Mutating a minibinder against a MarR family regulator

Our target is a MarR family transcriptional regulator from Comamonadaceae: MSTTAARMSKTEFVARARFRHQLRLFEQFTEKACAAAGVTMPQYMLVLQVRGRPERDWALVGELADCLALKHHTTVELVSRCEAAGLVRRERDPDDQRKVRVLPTAKGARVADRVARAHEKELERLLGHLEEALERERVALVRPAARRRTRQEK

We start from this minibinder: SEERERELLERAAADVLEQVARGEPGIRLSDPEVQRAVGELARRYGPEDVTIELSFLALEQAPDLTASQAAYLRGVFAPVVEQALAA

Folding the sequences together gives this model.
Amino acid sequence: MSTTAARMSKTEFVARARFRHQLRLFEQFTEKACAAAGVTMPQYMLVLQVRGRPERDWALVGELADCLALKHHTTVELVSRCEAAGLVRRERDPDDQRKVRVLPTAKGARVADRVARAHEKELERLLGHLEEALERERVALVRPAARRRTRQEK
Amino acid sequence: SEERERELLERAAADVLEQVARGEPGIRLSDPEVQRAVGELARRYGPEDVTIELSFLALEQAPDLTASQAAYLRGVFAPVVEQALAA
């Protein structure tokens, strides 16, 4: 039974520390990319979530609140700021007039695309480090000799 | 060509970065060929998109910039692009 009496291993601490470090570097780079594009991180993340809807080019405000892990009123305020910045627009949902659809503008789509492309290599680097760490953990449990070769491609 | 246009934008970003680093009081593009290319691209794609692209090129050339410094440089590039567009 996993309890507070069981101590976390050194290997688990090393993995958590490395993940936190790499995640912070990725987030810092994303913030720089947003600054270069003239948008805030929350604005970019909102447009990303709209653009990332499967098989749609819009999202409901409630869906954005869930994806962004924000309260509804905070999400409404963020949508308003994105609209004021020309990144998104609102339209009434034709199936339920009490719901609001959020769509990217042409500007919002271009800015989000540019920000995403700017840190694509950093994302691949982050994922490569995580994949290497996970494979090392798996090899240590199953086969000590099997190890992935992912570092040379930087 | 697109290859030449990117080269000229890279030179524009480098020029502005060097001037900012030296503390120049008025930032302007030094090379008339570069200024003309920036102006033509700003007419074609709009000054905001060219400003954004220059800001990303600056970040590529100076990866140690903070987010605050990147935002500051975007504010420097905007009037530089407008000057090139007006010329």
């Amino acid at each position: 039974m996993s309890t507070t009496a069981a101590r976390m291993s050194k290997t688990e601490f090393v993995a958590r520390a490395r993940f936190r470090h790499q995640l912070r570097l990725f987030e810092q780079f994303t913030e720089k990319a947003c600054a270069a594009a003239g948008v805030t991180m929350p604005q970019y993340m909102l447009v990303l979530q709209v653009r990332g809807r499967p098989e749609r080019d819009w999202a409901l405000v409630g869906e954005l609140a869930d994806c962004l892990a924000l309260k509804h009123h905070t999400t409404v305020e963020l949508v308003s700021r994105c609209e004021a910045a020309g990144l998104v627009r609102r339209e009434r949902d034709p199936d339920d007039q009490r719901k609001v659809r959020v769509l990217p503008t042409a500007k919002g789509a271009r800015v989000a695309d540019r920000v995403a492309r700017a840190h694509e290599k950093e994302l691949e680097r982050l994922l490569g480090h995580l994949e290497e760490a996970l494979e090392r953990e798996r090899v240590a449990l199953v086969r000590p000799a099997a190890r992935r070769r992912t570092r040379q491609e930087k | 060509s697109e290859e030449r246009e990117r080269e000229l934008l890279e030179r524009a970003a480098a020029d502005v970065l060097e001037q900012v680093a030296r503390g120049e009081p008025g930032i302007r593009l030094s090379d008339p060929e570069v200024q003309r290319a920036v102006g033509e691209l700003a007419r074609r794609y709009g000054p905001e998109d060219v400003t954004i692209e220059l800001s990303f090129l600056a970040l590529e050339q100076a990866p140690d910039l903070t987010a605050s410094q990147a935002a500051y440089l975007r504010g420097v590039f905007a009037p530089v692009v407008e000057q090139a567009l007006a010329a």

Every structure and every shift in binding here is computed, not measured.

The first mutant combines L59W, P63D, T66E and A67F. All four original binder residues meet the target's Lys32, Pro63 through a backbone hydrogen bond and Thr66 only faintly, and Ala67 also touches its Glu31. Once these mutations are introduced, the predicted interaction weakens sharply. No reliable bound arrangement emerges, so we cannot tell which is responsible.

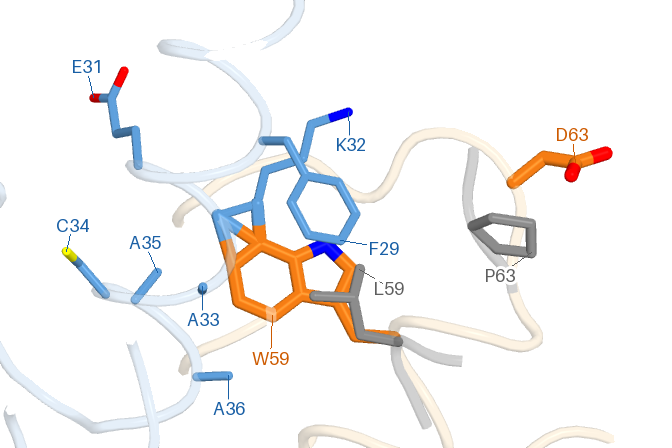
L59W and P63D near target Phe29, Glu31 and Lys32, with old side chains gray, new ones orange and target residues blue. Only one of the repeated predictions is pictured each time, with dashes for its possible hydrogen bonds; a bond that most other predictions lack is treated as absent in the text.

Next come D49Q, I52K, A70Y and A71M. Binder Asp49 forms a salt bridge with target Arg110, Ile52 rests on target Ala37, and both alanines graze target Ala35. This mutant is predicted to associate far less readily than the parent sequence. Its placement is uncertain, but larger side chains may not fit against this alanine-rich helix.

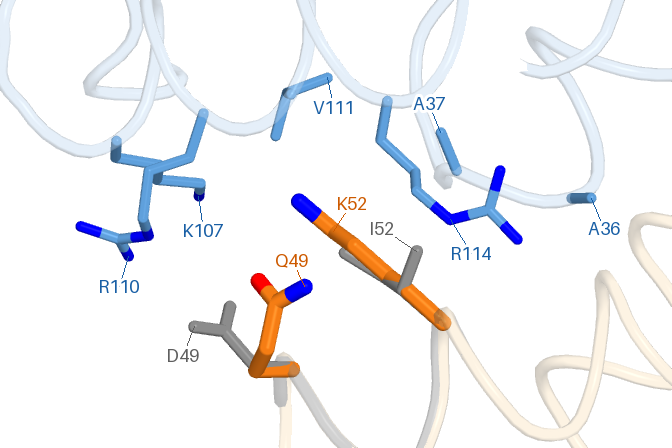
I52K and D49Q, laid onto the parent's pose, near target Ala37 and Arg110.

Now take A67L alone, where the binder's alanine lies against target Glu31 and Lys32. It makes predicted binding weaker. Leucine keeps both partners, so lost contacts are not the explanation; perhaps the site prefers something small.

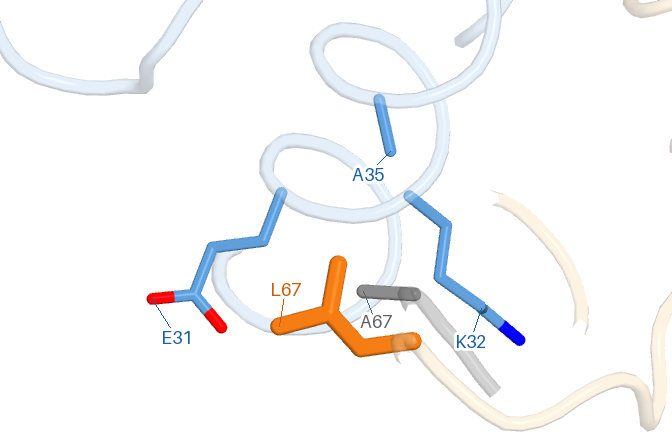
A67L beside target Glu31, Lys32 and Ala35.

T66Y changes a binder loop residue that only brushes target Lys32. The modelled grip loosens. Tyrosine engages that lysine just as faintly, and the contacts leave the loss unexplained.

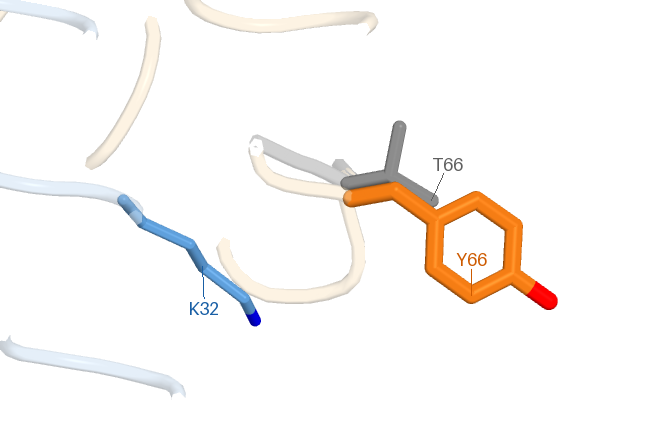
T66Y beside target Lys32.

I52Y and A71E replace the isoleucine on target Ala37 and an alanine skimming target Ala35. We estimate that the pair greatly diminishes binding. There is no trustworthy pose to inspect, and either the ring's bulk or the new charge could be the cause.

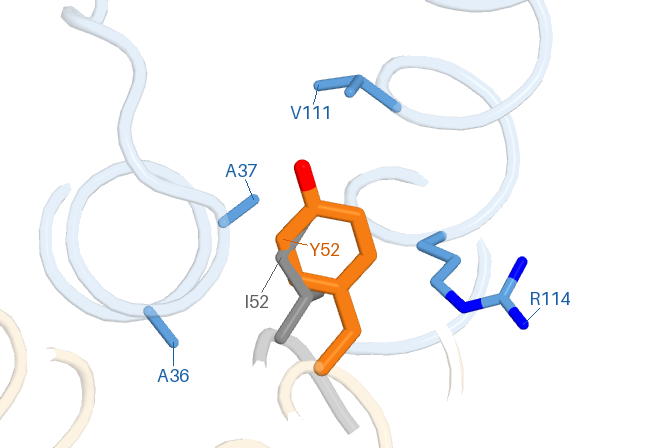
I52Y among target Ala36, Ala37, Val111 and Arg114.

Consider E48L with R74N. Binder Glu48 makes a salt bridge with target Lys107, while Arg74 lies over target Ala37 and Gly38, where a helix ends. With both introduced, the predicted interaction strengthens, and this becomes the parent sequence. Leu48 packs against Lys107, and Asn74 touches target Ala36 and hydrogen bonds to its backbone. Helix ends tend to expose carbonyl oxygens, so that bond plausibly helps, though neither mutation is tested alone.

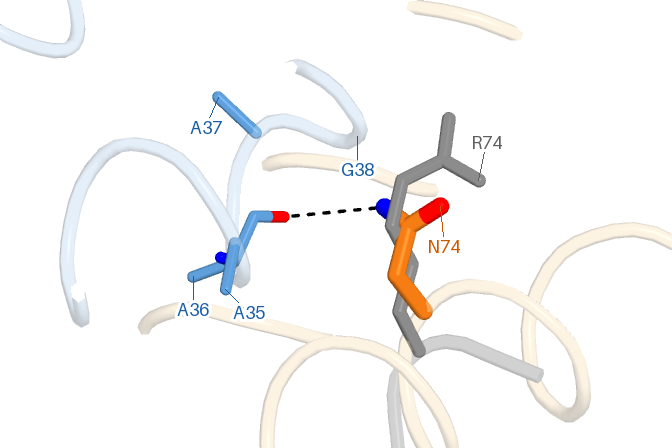
R74N beside target Ala35 through Gly38.

On this parent we try I52Q and A71I, again at the residues facing target Ala37 and Ala35. The mutant is expected to associate much less readily. It finds no convincing pose. A polar amide may be a poor partner for alanine's methyl group, but the larger residue at binder position 71 is also a suspect.

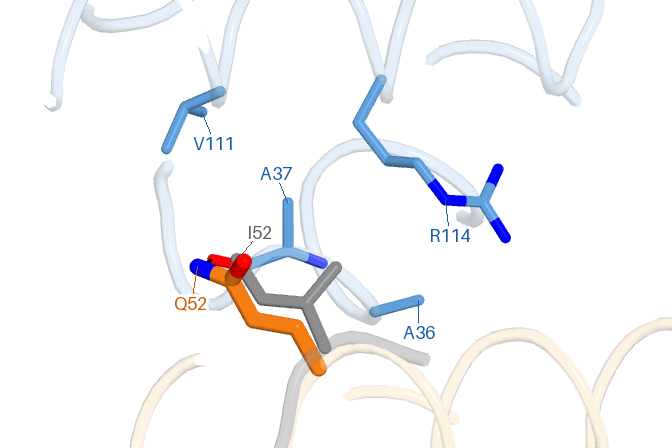
I52Q among target Ala36, Ala37, Val111 and Arg114.

The next mutant carries L48F, E53D, F56A and A70M. Binder Phe56 spans two target helices, touching Ala33, Ala36 and Ala37 on one and Arg114 and Ala118 on the other. Leu48 meets target Lys107, Glu53 pairs with Arg114, and Ala70 hovers by target Lys32, Ala35 and Ala36. The combination makes computed binding much weaker. Asp53 keeps the salt bridge, Phe48 reaches target Val111, and Met70 settles on Ala35 and Ala36, but Ala56 hardly reaches the target. Losing the ring probably outweighs the added packing.

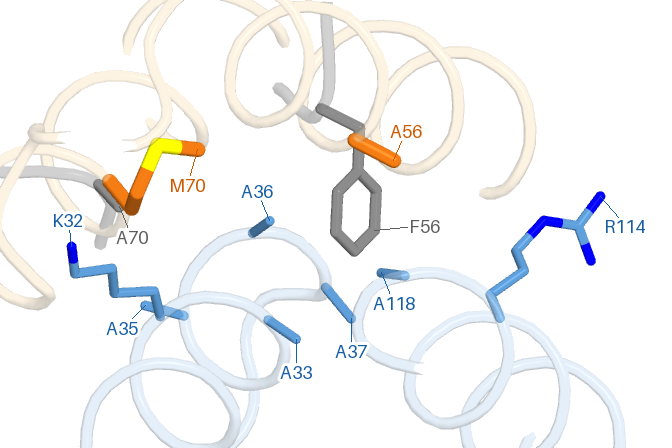
F56A and A70M facing target Ala33, Ala35, Ala36, Arg114 and Ala118.

Now we combine D49E, I52E, A70I and N74Q. The first two binder positions contact target Arg110 and Ala37; Ala70 skims target Ala36, and Asn74 bonds to its backbone. The predicted grip loosens. Yet Glu49 and Glu52 both pair with Arg110, Ile70 gains packing, and Gln74 bonds to the target backbone at Ala36 and Gly38. Binder Leu48 and Glu53 lose some packing, and stripping water from Glu52 may cost more than its salt bridge repays.

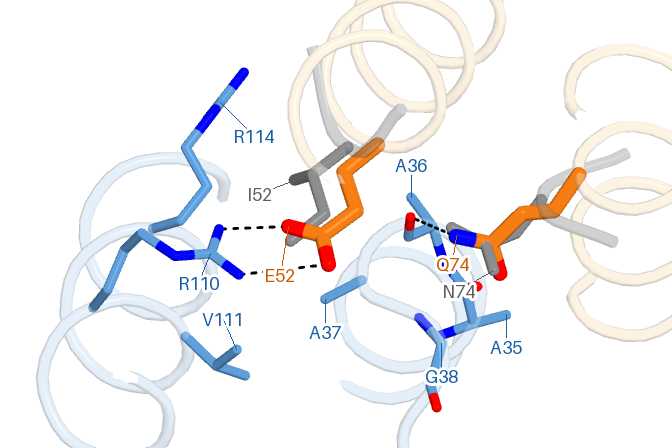
N74Q and I52E near target Ala36, Ala37, Gly38 and Arg110.

P47A alters a proline in the binder's third helix that has no lasting contact with the target. By our estimate, binding is essentially unchanged. Alanine makes no steady contact either, which probably explains it, and the parent keeps its proline.

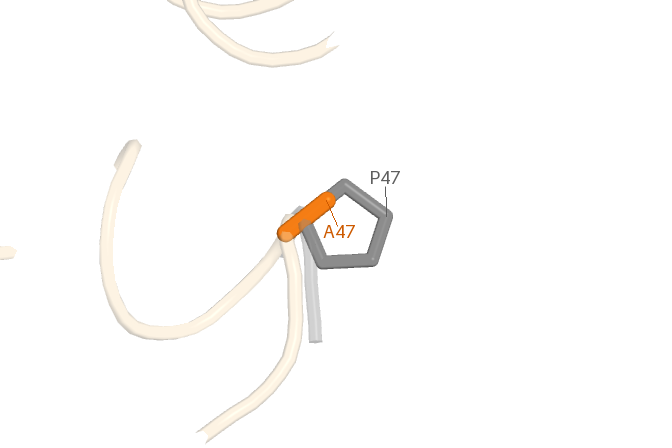
P47A, with no target residue close enough to draw.

D49A and A70L replace the partner of target Arg110 and the alanine hovering near target Ala35. Once they are introduced, the modelled interaction weakens. Leu70 packs against target Lys32 and Ala35, but Ala49 holds nothing, so the missing salt bridge is a likely cost.

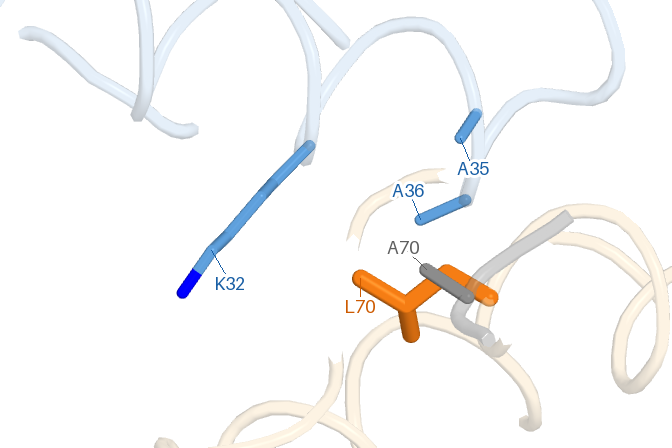
A70L beside target Lys32, Ala35 and Ala36.

Then come L48E, D49N, F56Y and A71K, at binder residues that respectively touch target Lys107, pair with Arg110, span both target helices and graze Ala35. Association is predicted to be far poorer. Tyr56 keeps the ring's packing and adds a hydrogen bond to the backbone of target Ala33. Asn49 trades the salt bridge for a hydrogen bond, while Glu48 and Lys71 scarcely engage. The lost charge pair or a buried hydroxyl might hurt, but the contacts do not clearly explain so large a drop.

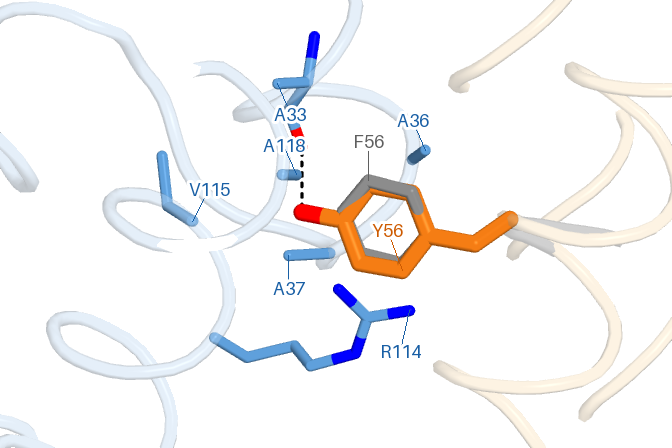
F56Y among target Ala33, Ala36, Ala37, Arg114 and Ala118.

S55E and F56V change neighbours on the binder, the serine against target Ala36 and the ring spanning the helices. Together they make predicted binding far weaker. No dependable complex results. Glutamate may be too large for the serine's place, and valine too short for the ring's.

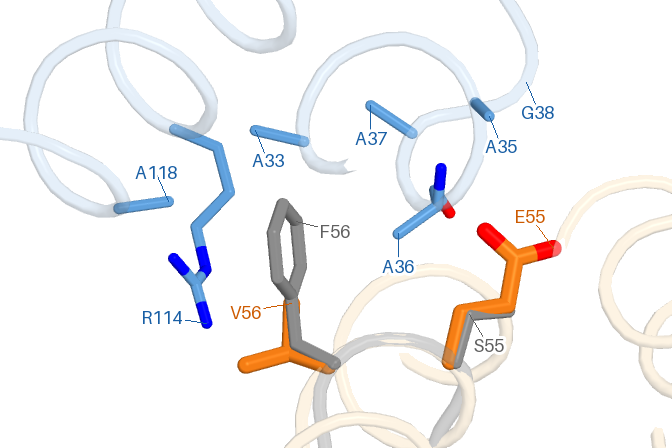
F56V and S55E, laid onto the parent's pose, near target Ala36, Ala37 and Arg114.

With L59F and P63E we return to target Lys32, which the leucine leans on and the proline's backbone hydrogen bonds to. The computed grip slackens. Phe59 keeps Lys32 and adds target Phe29, but Glu63 loses contact. Proline's rigidity may be what positions this loop for its bond.

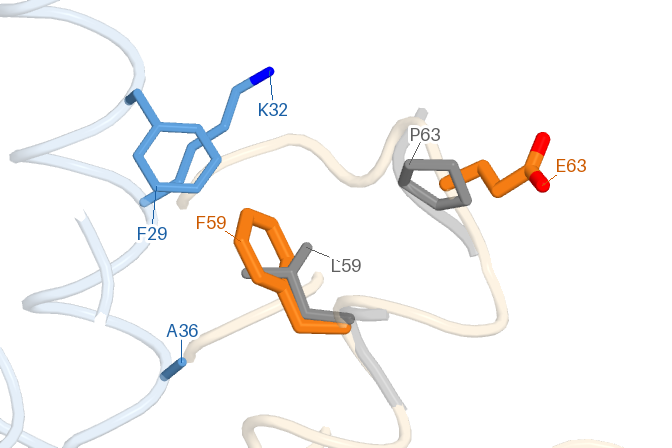
L59F and P63E near target Phe29, Lys32 and Ala36.

What about A70V alone? The binder's alanine only just reaches target Lys32, Ala35 and Ala36. We estimate that valine boosts binding, and it joins the parent sequence. It packs against Ala35 and Ala36, apparently filling a small nonpolar gap. The larger residues tried here all came with other mutations, so their own effects remain unknown.

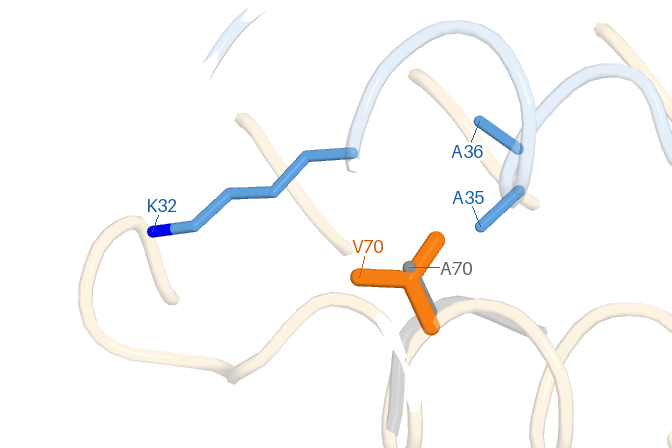
A70V beside target Lys32, Ala35 and Ala36.

Next are L48E, V70L, N74H and P79D. Binder Leu48 touches target Lys107, Val70 covers target Ala35 and Ala36, Asn74 bonds to the latter's backbone, and Pro79 has no steady partner. With all four introduced, the predicted interaction persists about unaltered, so the parent stays. His74 keeps the bond and adds packing on target Ala37 and Gly38, Leu70 shifts to target Lys32 and Ala35, and neither new acid engages. Gains and losses may cancel.

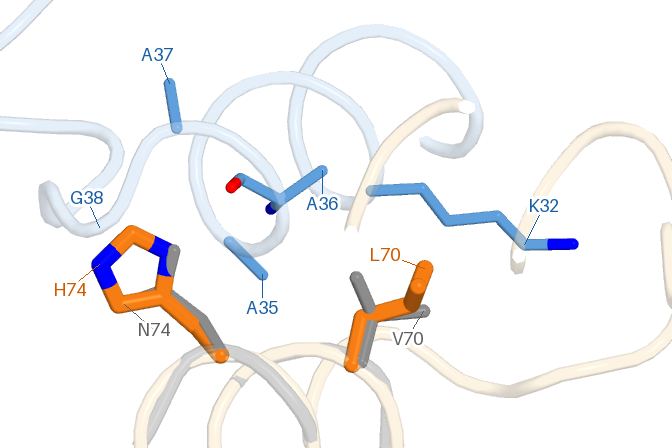
N74H and V70L near target Lys32 and Ala35 through Gly38.

Another mutant joins L48E and N74H, at those same contacts with target Lys107 and Ala36, to L57A and Q69E, where the old residues make no steady target contact. It is predicted to associate more readily, and becomes the parent sequence. Glu48 restores the original salt bridge, His74 bonds to the Ala36 backbone and rests on target Gly38, and Ala57 and Glu69 stay off the interface. Keeping Val70 alongside these contacts may help, but no single mutation can take the credit.

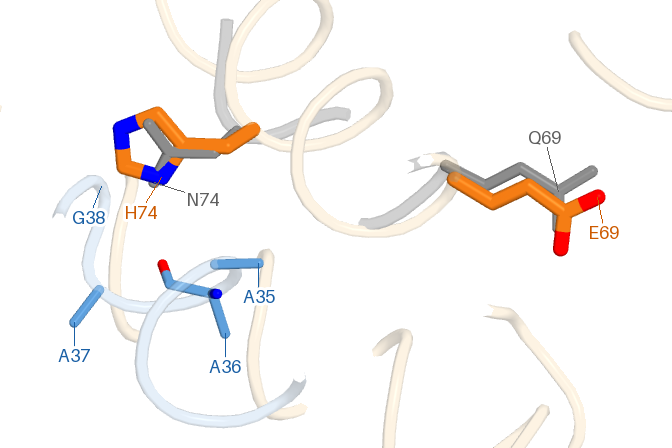
N74H and Q69E, with target Ala35 through Gly38.

F56I exchanges the binder ring that reaches from target Ala33, Ala36 and Ala37 across to Arg114 and Ala118. It makes predicted binding weaker. Isoleucine retains only Arg114 and Ala118, suggesting that it is too small to span both helices.

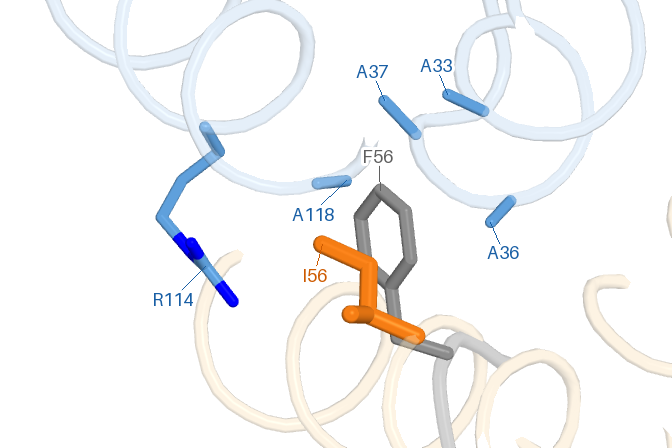
F56I among target Ala33, Ala36, Ala37, Arg114 and Ala118.

The best design overall, predicted to bind far better than the start, carries L57A, Q69E, A70V and R74H, with position 48 back at glutamate: SEERERELLERAAADVLEQVARGEPGIRLSDPEVQRAVGELARRYGPEDVTIELSFAALEQAPDLTASEVAYLHGVFAPVVEQALAA

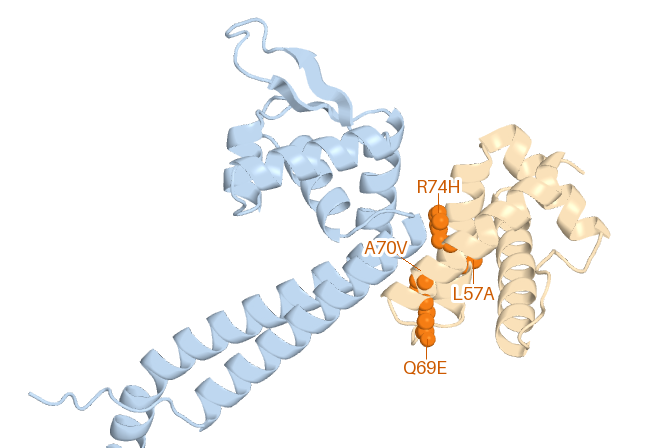
The final complex, with the target pale blue, the binder pale orange and side chains that differ from the start as orange spheres.

So what does this target want? The predictions favor close nonpolar packing on its alanine-rich surface: from the binder, phenylalanine at 56 to span both helices and valine at 70 to fill a gap, with Ile52 and the small Ser55 and Ala67 retained. They favor acids at binder positions 48, 49 and 53, facing target Lys107, Arg110 and Arg114, although leucine also serves at 48. Histidine or asparagine suits binder position 74, bonding to the target backbone, while binder Leu59 and the backbone of Pro63 and Leu65 hold target Lys32.

The predictions discourage shrinking binder Phe56 or adding bulk at 66 and 67. Less certainly, since these mutations came in groups, they discourage polar residues at 52, larger ones at 71, and giving up Asp49 or Pro63. And extra contacts alone are a poor guide, since several mutants gain them and are still predicted to bind less well.